# Fitting a nanobody to the helices of TnpV

A helical surface that mixes methionines, leucines and aromatic rings with charged glutamates poses a chemical problem. A binder has to cover the oily side chains while leaving the polar ones either in water or paired with a partner. Here that surface belonged to the bacterial protein TnpV, and the binder was a nanobody.

Target sequence: MERLRIEYGTGYMELNVEAFFPCKMPAMRKAARLINSYCTDEARAELLSELREMADGYKALCDMYRETEEALPADSPERRHWRAQFNKTEALRRRMEGNIRLISGGGKG

Starting nanobody: QVQLQESGGGLVQAGGSLRLSCAASGSVGSIDQMGWYRQAPGKQREFVAISRGGSISYAGSVKGRFTISRDNAKNTVYLQMNSLEPEDTAVYYCNVGQGVFIYWGQGTQVTVSA

Computed backbone of the complex, before any changes:
Amino acid sequence: MERLRIEYGTGYMELNVEAFFPCKMPAMRKAARLINSYCTDEARAELLSELREMADGYKALCDMYRETEEALPADSPERRHWRAQFNKTEALRRRMEGNIRLISGGGKG
Amino acid sequence: QVQLQESGGGLVQAGGSLRLSCAASGSVGSIDQMGWYRQAPGKQREFVAISRGGSISYAGSVKGRFTISRDNAKNTVYLQMNSLEPEDTAVYYCNVGQGVFIYWGQGTQVTVSA
Repeated sequence: MERLRIEYGTGYMELNVEAFFPCKMPAMRKAARLINSYCTDEARAELLSELREMADGYKALCDMYRETEEALPADSPERRHWRAQFNKTEALRRRMEGNIRLISGGGKG
Repeated sequence: QVQLQESGGGLVQAGGSLRLSCAASGSVGSIDQMGWYRQAPGKQREFVAISRGGSISYAGSVKGRFTISRDNAKNTVYLQMNSLEPEDTAVYYCNVGQGVFIYWGQGTQVTVSA
């Protein structure tokens, strides 16, 4: 769904945004260099807009899992499951925020 | 890209039962989470039930009385509400999670008379 096309010279590359931006830092740094070097300001702004929408989605899921855990009885074994979902989702959200900073801080300059 | 259609609300006497349905259509691949929330007049929307990856949980106020279930072939989630009480009166909203995106229905009114 979320494929970013980056054109350079006579070629291009495509990134699957959903699969790529949770990835480990070395791959993300490489992608950020290519984006900051070759994307137009308009294309980069569109990418950042999509990434922020995804980060907002992670935030909403985090809020849901926290609310779910808090609504369960205090001694419910199910609380551990929803706390784990929260922790996993929060880690993904924090990684996304870091990746957004790499692309925002690089700019075209 | 996901449209939700809720149905099954209505007026019922205390002690009665209702079954709510929420059918998802559109780009329904990879729906991995479905839930029910409710909002009574003058109150904040509150969690009722959630189903994700085979895990199901209920708010303490409805546990034992309400049952969430899912028909994956129809992309539909259900809420069976038994032993209804006037305090269950609210607009009931379904939602679905698809990856990081959350879609909400328009809600269906449930009114439980004494």

Residues are numbered sequentially along each chain, not by an antibody scheme. All structures and binding outcomes here were computed rather than measured.

At the start, the nanobody's CDR3 loop lay along the target helix from Glu53 to Met64. Its framework covered target Met64 to Ala71, and CDR2 gathered around target Trp82. Each trial altered the best design so far, called the parent, and was compared with it.

## Trial 1: S51K and A59I

In CDR2, Ser51 had no lasting target contact, and Ala59 only grazed target Ala71. Together, the changes were expected to improve binding greatly, and both were carried forward.

Lys51 and Ile59 made no new contacts themselves. Elsewhere, binder Tyr37 gained packing against target Glu67, binder Ser55 against target Trp82, and binder Ser57 formed a hydrogen bond to target Glu78. Binder Arg52 stopped packing against target Tyr65. The loop may have settled differently, though neither change could be credited alone.

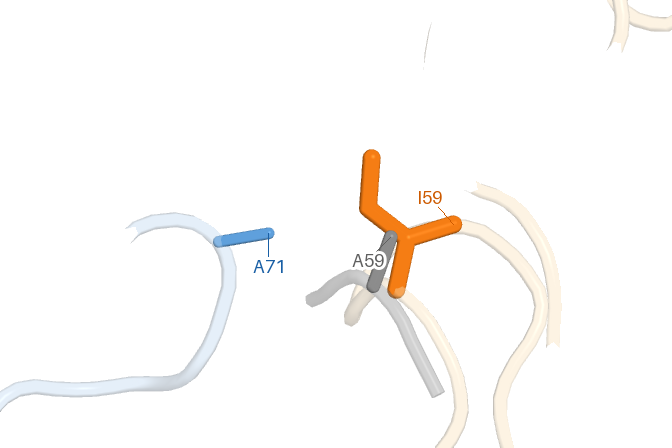
A59I beside target Ala71, with the old side chain in gray, the new one in orange and the target in blue. The close-ups each come from a single predicted structure, whose polar contacts are dashed; the text follows the consensus of the predictions, so the two can differ.

## Trial 2: Y58W

The binder's Tyr58, in CDR2, only brushed target Leu72. Engineered into the parent, Y58W was predicted to loosen binding sharply, and it was dropped. No reliable bound structure emerged. The larger indole ring may have disturbed the nanobody's own packing.

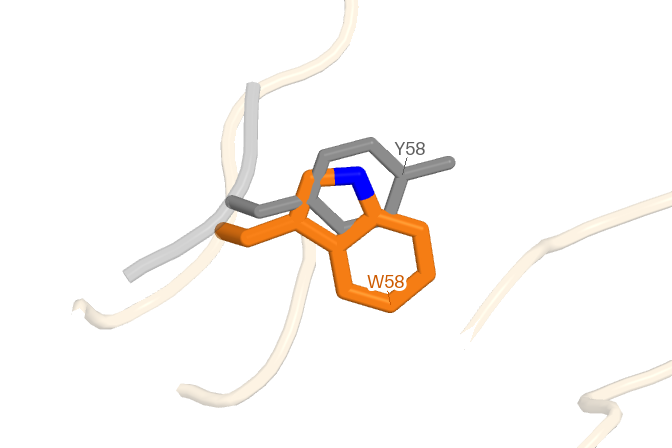
Y58W, with no target residue near enough to draw.

## Trial 3: R52P

Arg52 in CDR2 lay against target Trp82 and hydrogen-bonded to target Gln85. The short version for R52P: likely much worse binding, so the parent stayed.

The variant could not be placed with confidence. Proline lacks arginine's reach and hydrogen-bond donors, and it restricts the backbone, any of which could have mattered.

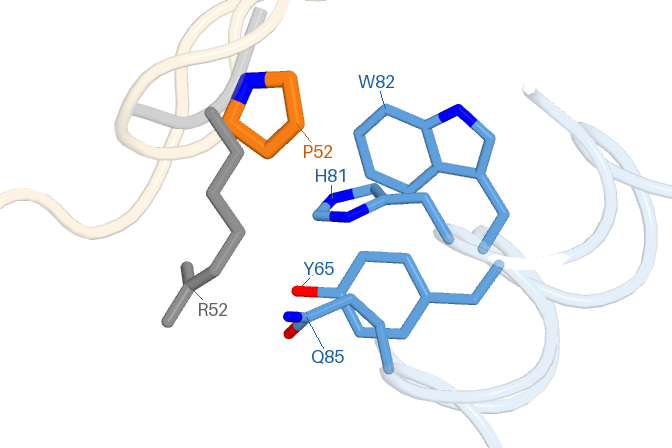
R52P laid onto the parent's pose, with target Tyr65, His81, Trp82 and Gln85.

## Trial 4: G97A

Gly97 in CDR3 made no consistent contact with the target. Taken on its own, G97A appeared to favor binding in the prediction, and it joined the parent.

The new methyl group just reached target Leu61, while binder Ser55 lost its packing against target Trp82. Alanine may have filled a small gap or steadied the loop, since it allows fewer backbone shapes than glycine.

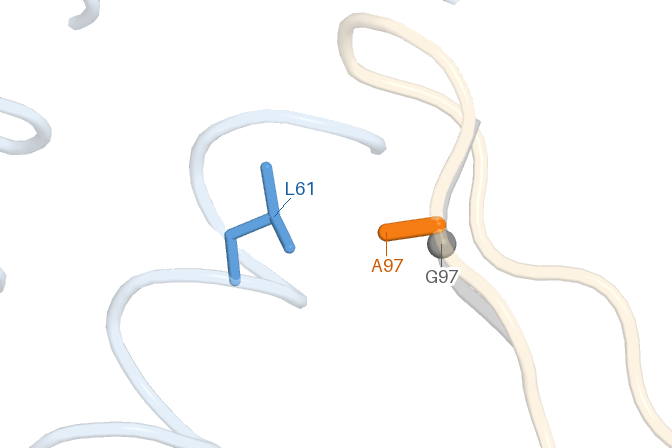
G97A beside target Leu61.

## Trial 5: V100A

Val100 in CDR3 rested against target Met54 and Tyr58. The V100A mutant looked like an improvement in predicted binding and became the parent.

Ala100 kept the same partners, so the contacts did not explain the gain. Perhaps a methyl group fitted against the helix more easily than branched valine.

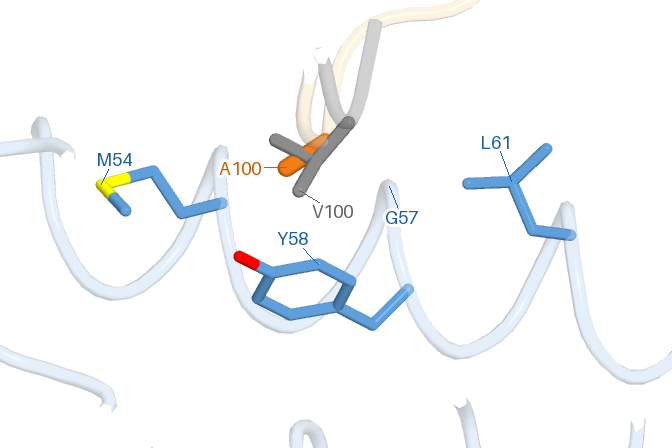
V100A among target Met54, Gly57, Tyr58 and Leu61.

## Trial 6: R52Q and S55T

Binder Arg52 now hydrogen-bonded to target Tyr65 and Gln85 and packed against Trp82 and Gln85. Its CDR2 neighbor Ser55 touched and hydrogen-bonded to target His81. The pair of changes was expected to weaken binding and was not kept.

Gln52 and Thr55 both bonded to target His81 and touched Trp82, with Thr55 also reaching Glu78. Arginine's hydrogen bonds were gone, target Glu78 lost its links to binder Ser57 and Lys63, and binder Tyr37 left target Met64. Disruption of this polar network plausibly outweighed the new contacts.

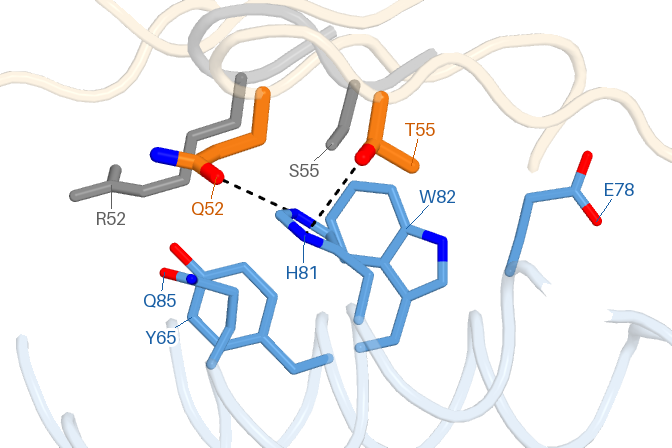
R52Q and S55T with target Tyr65, Glu78, His81, Trp82 and Gln85.

## Trial 7: S57P and G99L

Ser57 in CDR2 nestled against target Leu72 and Trp82, hydrogen-bonding to Glu78 and Trp82. Gly99 in CDR3 skimmed target Leu61. Built into the parent, these changes greatly loosened modelled binding and were discarded.

No dependable pose resulted. Proline removed serine's hydroxyl and leucine added bulk where there had been none, so either could have been responsible.

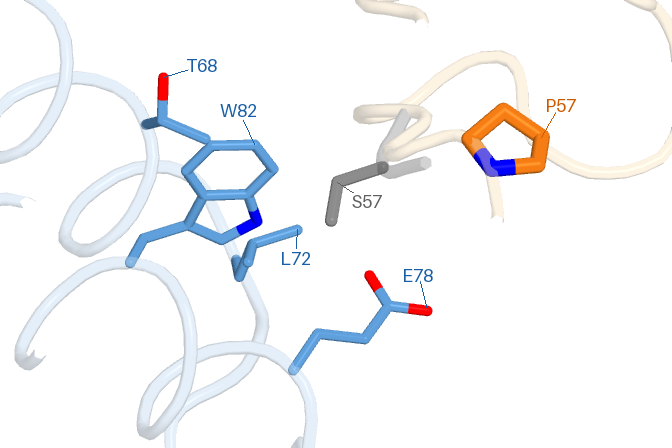
S57P laid onto the parent's pose, with target Thr68, Leu72, Glu78 and Trp82.

## Trial 8: G99I and F101L

Within CDR3, Gly99 lightly touched target Leu61, and Phe101 covered target Glu53 and Met54. The prediction in short: likely much worse binding, and the parent stood.

Ile99 reached target Glu18, Leu101 held only target Glu53, and binder Ile50 lost target Met64. Placing an oily group beside a carboxylate may have been costly, as may removing the ring from the methionine.

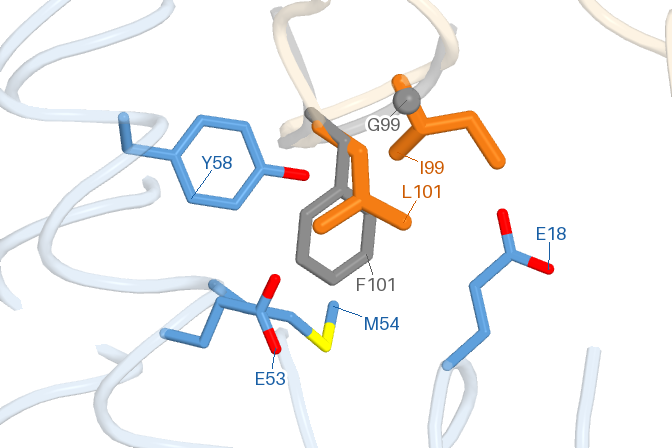
G99I and F101L with target Glu18, Glu53, Met54 and Tyr58.

## Trial 9: I50T and N95H

Ile50 in CDR2 packed against target Met64, Tyr65 and Trp82, while Asn95 in CDR3 grazed that same methionine. Taken together, the changes appeared to disfavor computed binding and were left behind.

His95 packed against target Met64, but Thr50 retained only target Trp82. Binder Phe47 lost target Ala71, and binder Ser57 traded its hydrogen bond to target Glu78 for simple packing. Threonine may have been too small and polar for this patch, though histidine's share was unknown.

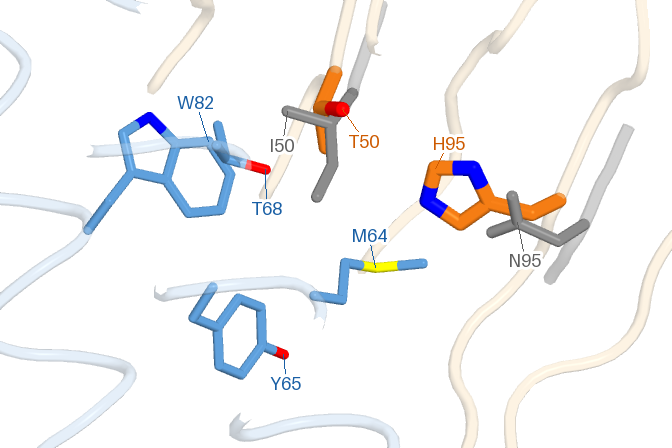
I50T and N95H with target Met64, Tyr65, Thr68 and Trp82.

## Trial 10: S55T

Binder Ser55, the hydrogen-bond partner of target His81, was now changed alone. Honestly, the S55T mutant looked like a wash in the prediction, and serine stayed.

Thr55 kept that bond and added packing against target Trp82, while the salt bridge from binder Lys63 to target Glu78 disappeared. This suggested that R52Q had driven the setback in trial 6.

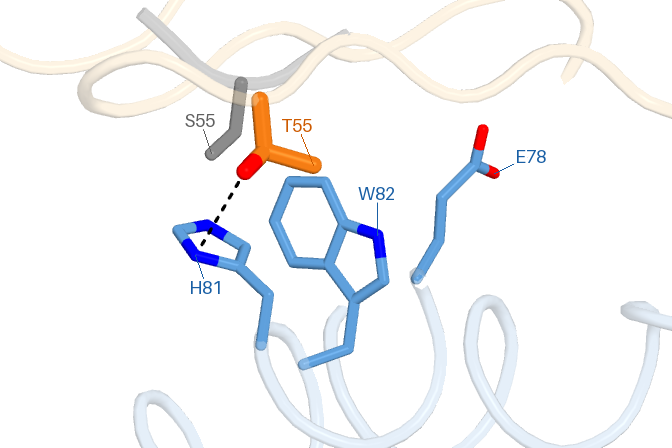
S55T with target Glu78, His81 and Trp82.

## Trial 11: S57F and I102W

Binder Ser57 sat among target Leu72, Glu78 and Trp82, and Ile102 in CDR3 lay against target Ala60, Leu61 and Met64. The changes were expected to weaken binding severely, and neither was kept.

The variant had no convincing bound arrangement. Large rings may have overfilled one or both sites, and phenylalanine could not replace serine's hydrogen-bonding hydroxyl.

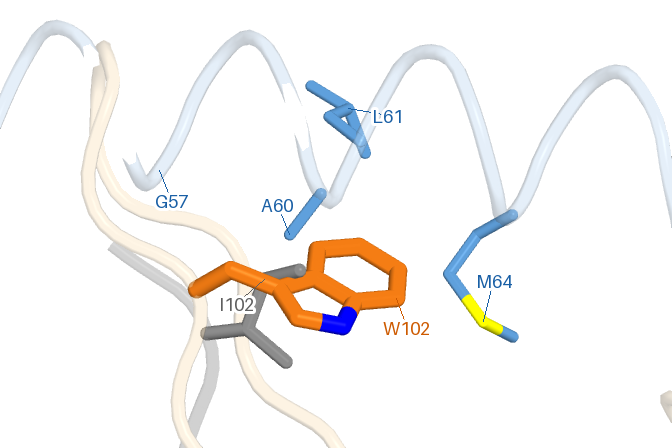
I102W with target Gly57, Ala60, Leu61 and Met64.

## Trial 12: I56T

Ile56 in CDR2 made only glancing contact with target Glu78. Introduced into the parent, I56T was predicted to preserve binding, and it was not adopted.

Thr56 was just as peripheral, which probably explained the tolerance. Binder Ile50 lost its contact with target Met64 at no evident cost.

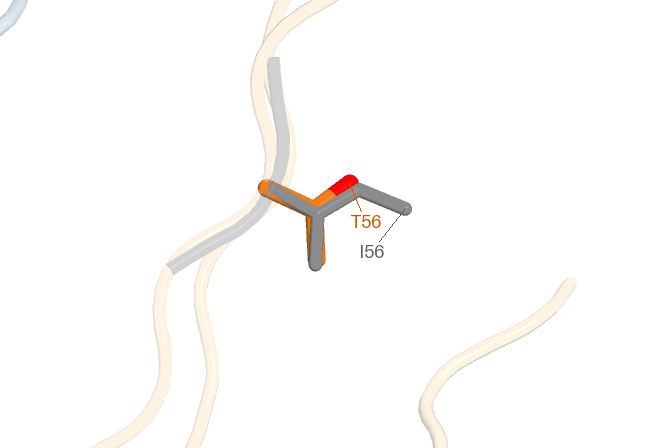
I56T, with no target residue close enough to show.

## Trial 13: Y58M

This change put a flexible chain in place of binder Tyr58, which scarcely reached target Leu72. The short version for Y58M: likely far worse binding, so tyrosine remained.

Met58 still brushed target Leu72. Binder Ile50 lost target Met64 and binder Lys63 lost its salt bridge, but each loss had been tolerated before. As with Y58W, the result suggested that tyrosine supported the shape of CDR2.

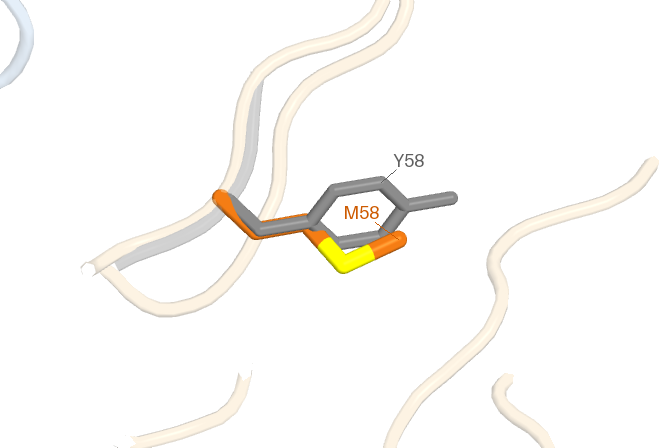
Y58M, with no target residue within drawing range.

## Trial 14: R52Y

Binder Arg52 combined packing against target Trp82 and Gln85 with hydrogen bonds to Tyr65 and Gln85. On its own, R52Y appeared to disfavor modelled binding and was set aside.

Tyr52 kept the packing without the hydrogen bonds, and binder Trp104 lost target Met64. Alongside the proline and glutamine variants, this suggested that the site favored arginine's long reach and polar tip.

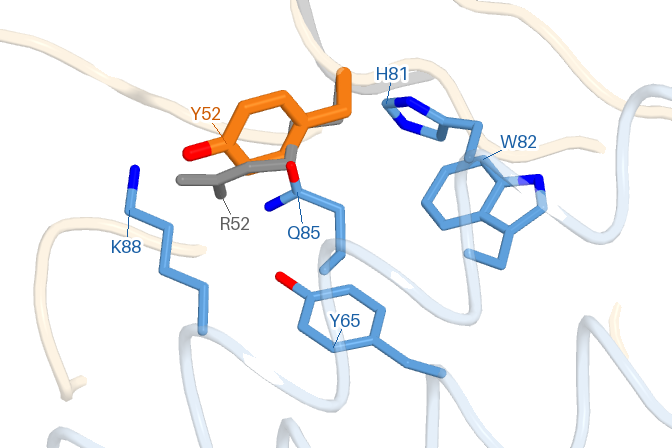
R52Y with target Tyr65, His81, Trp82, Gln85 and Lys88.

## Trial 15: A100L

Ala100 in CDR3 was tucked against target Met54 and Tyr58. The A100L mutant looked like a large step backward in predicted binding, and alanine stayed.

Leu100 touched the same residues, but binder Phe101 lost target Met54. Alanine had now outdone both valine and leucine, consistent with a cramped site.

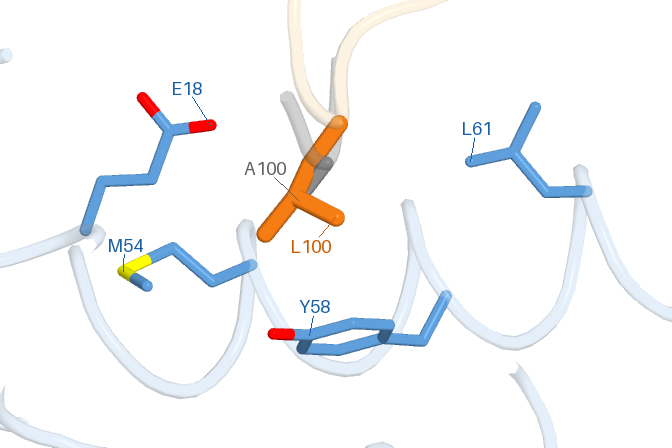
A100L with target Glu18, Met54, Tyr58 and Leu61.

## Trial 16: S55Q

Binder Ser55 rested on target His81 and hydrogen-bonded to it. S55Q was expected to leave binding about as it was, and the parent was retained.

Gln55 lost the bond but spread across target Glu78, His81 and Trp82. Binder Arg52 gained packing against target Tyr65 and a backbone hydrogen bond to target His81. The gains and the loss may have cancelled.

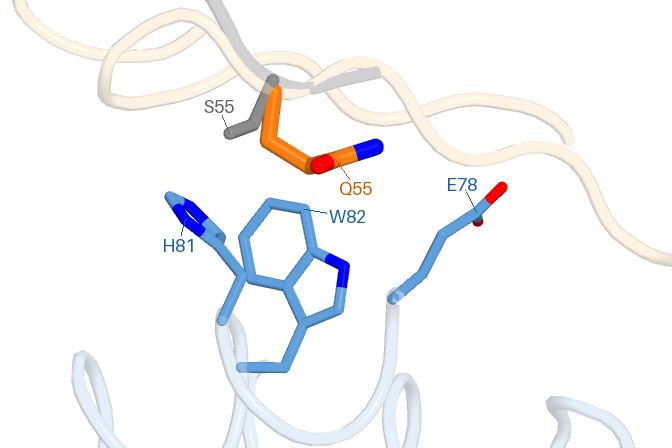
S55Q with target Glu78, His81 and Trp82.

## Trial 17: Y58T and N95K

Binder Tyr58 and Asn95 made faint contact with target Leu72 and Met64, respectively. Engineered into the parent, the changes were predicted to loosen binding drastically and were dropped.

No trustworthy pose emerged. Losing tyrosine was again a plausible cause, although a lysine charge near the target's methionine could also have hurt.

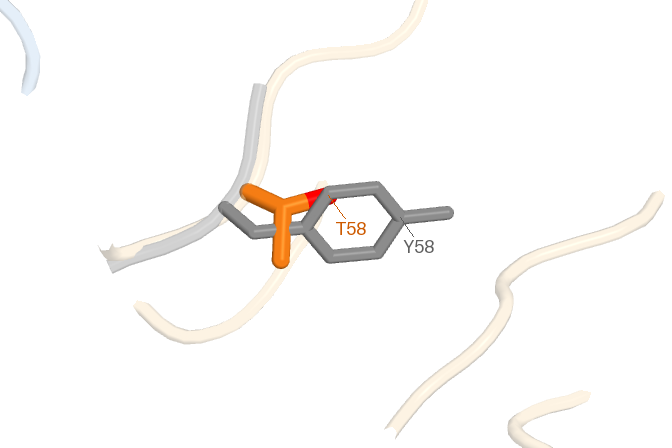
Y58T laid onto the parent's pose, with no target residue near enough to draw.

## Trial 18: I50M and F101I

Binder Ile50 contacted target Met64, Tyr65 and Trp82, and binder Phe101 lay over target Glu53 and Met54. In short, the prediction was for worse binding, so the parent stood.

Met50 kept isoleucine's partners, whereas Ile101 had no stable contact. That made the missing ring the likelier cause, though neither change was tested alone.

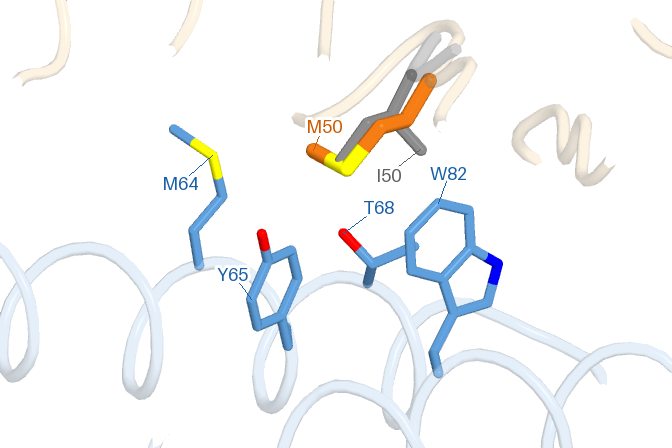
I50M with target Met64, Tyr65, Thr68 and Trp82.

## The final design: S51K, A59I, G97A and V100A

The best design came from trial 5. It was predicted to bind far better than the start, with moderate confidence in its modelled interface.

Final sequence: QVQLQESGGGLVQAGGSLRLSCAASGSVGSIDQMGWYRQAPGKQREFVAIKRGGSISYIGSVKGRFTISRDNAKNTVYLQMNSLEPEDTAVYYCNVAQGAFIYWGQGTQVTVSA

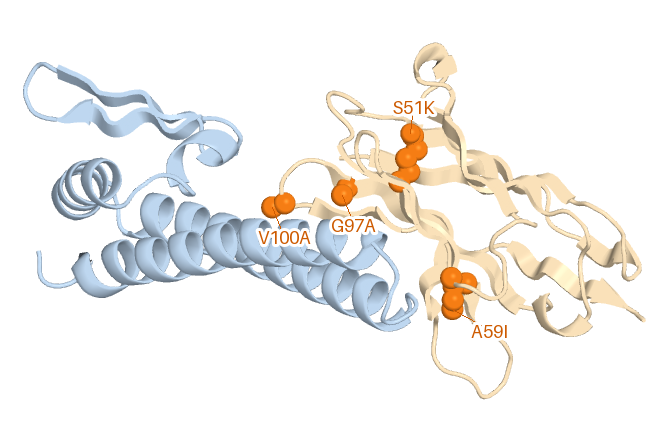
The final complex, with the target in pale blue, the binder in pale orange and the side chains changed from the start as orange spheres.

## What this target wants from a binder

Along the target helix from Glu53 to Ala71, the predictions favored nonpolar side chains of closely matched size. In CDR3, that meant alanine at 97 and 100, the Phe101 ring over target Met54, and Ile102 against target Leu61 and Met64. Binder Gln33, Tyr37, Phe47 and Trp104 also lined this helix but were never varied.

Around target Trp82, they favored hydrophobic Ile50 on the binder, Arg52 bonding to target Tyr65 and Gln85, and small, polar Ser57 bonding to target Glu78 and Trp82. Binder Tyr58 and the pair Lys51 and Ile59 were favored despite little direct contact, while positions 55 and 56 tolerated the polar replacements tried.

The predictions argued against replacing binder Arg52 or Tyr58, or enlarging position 100. Proline or a ring at 57, bulk at 95, 99 or 102, and replacing Ile50 or Phe101 also looked unfavorable, though that evidence came only from paired changes.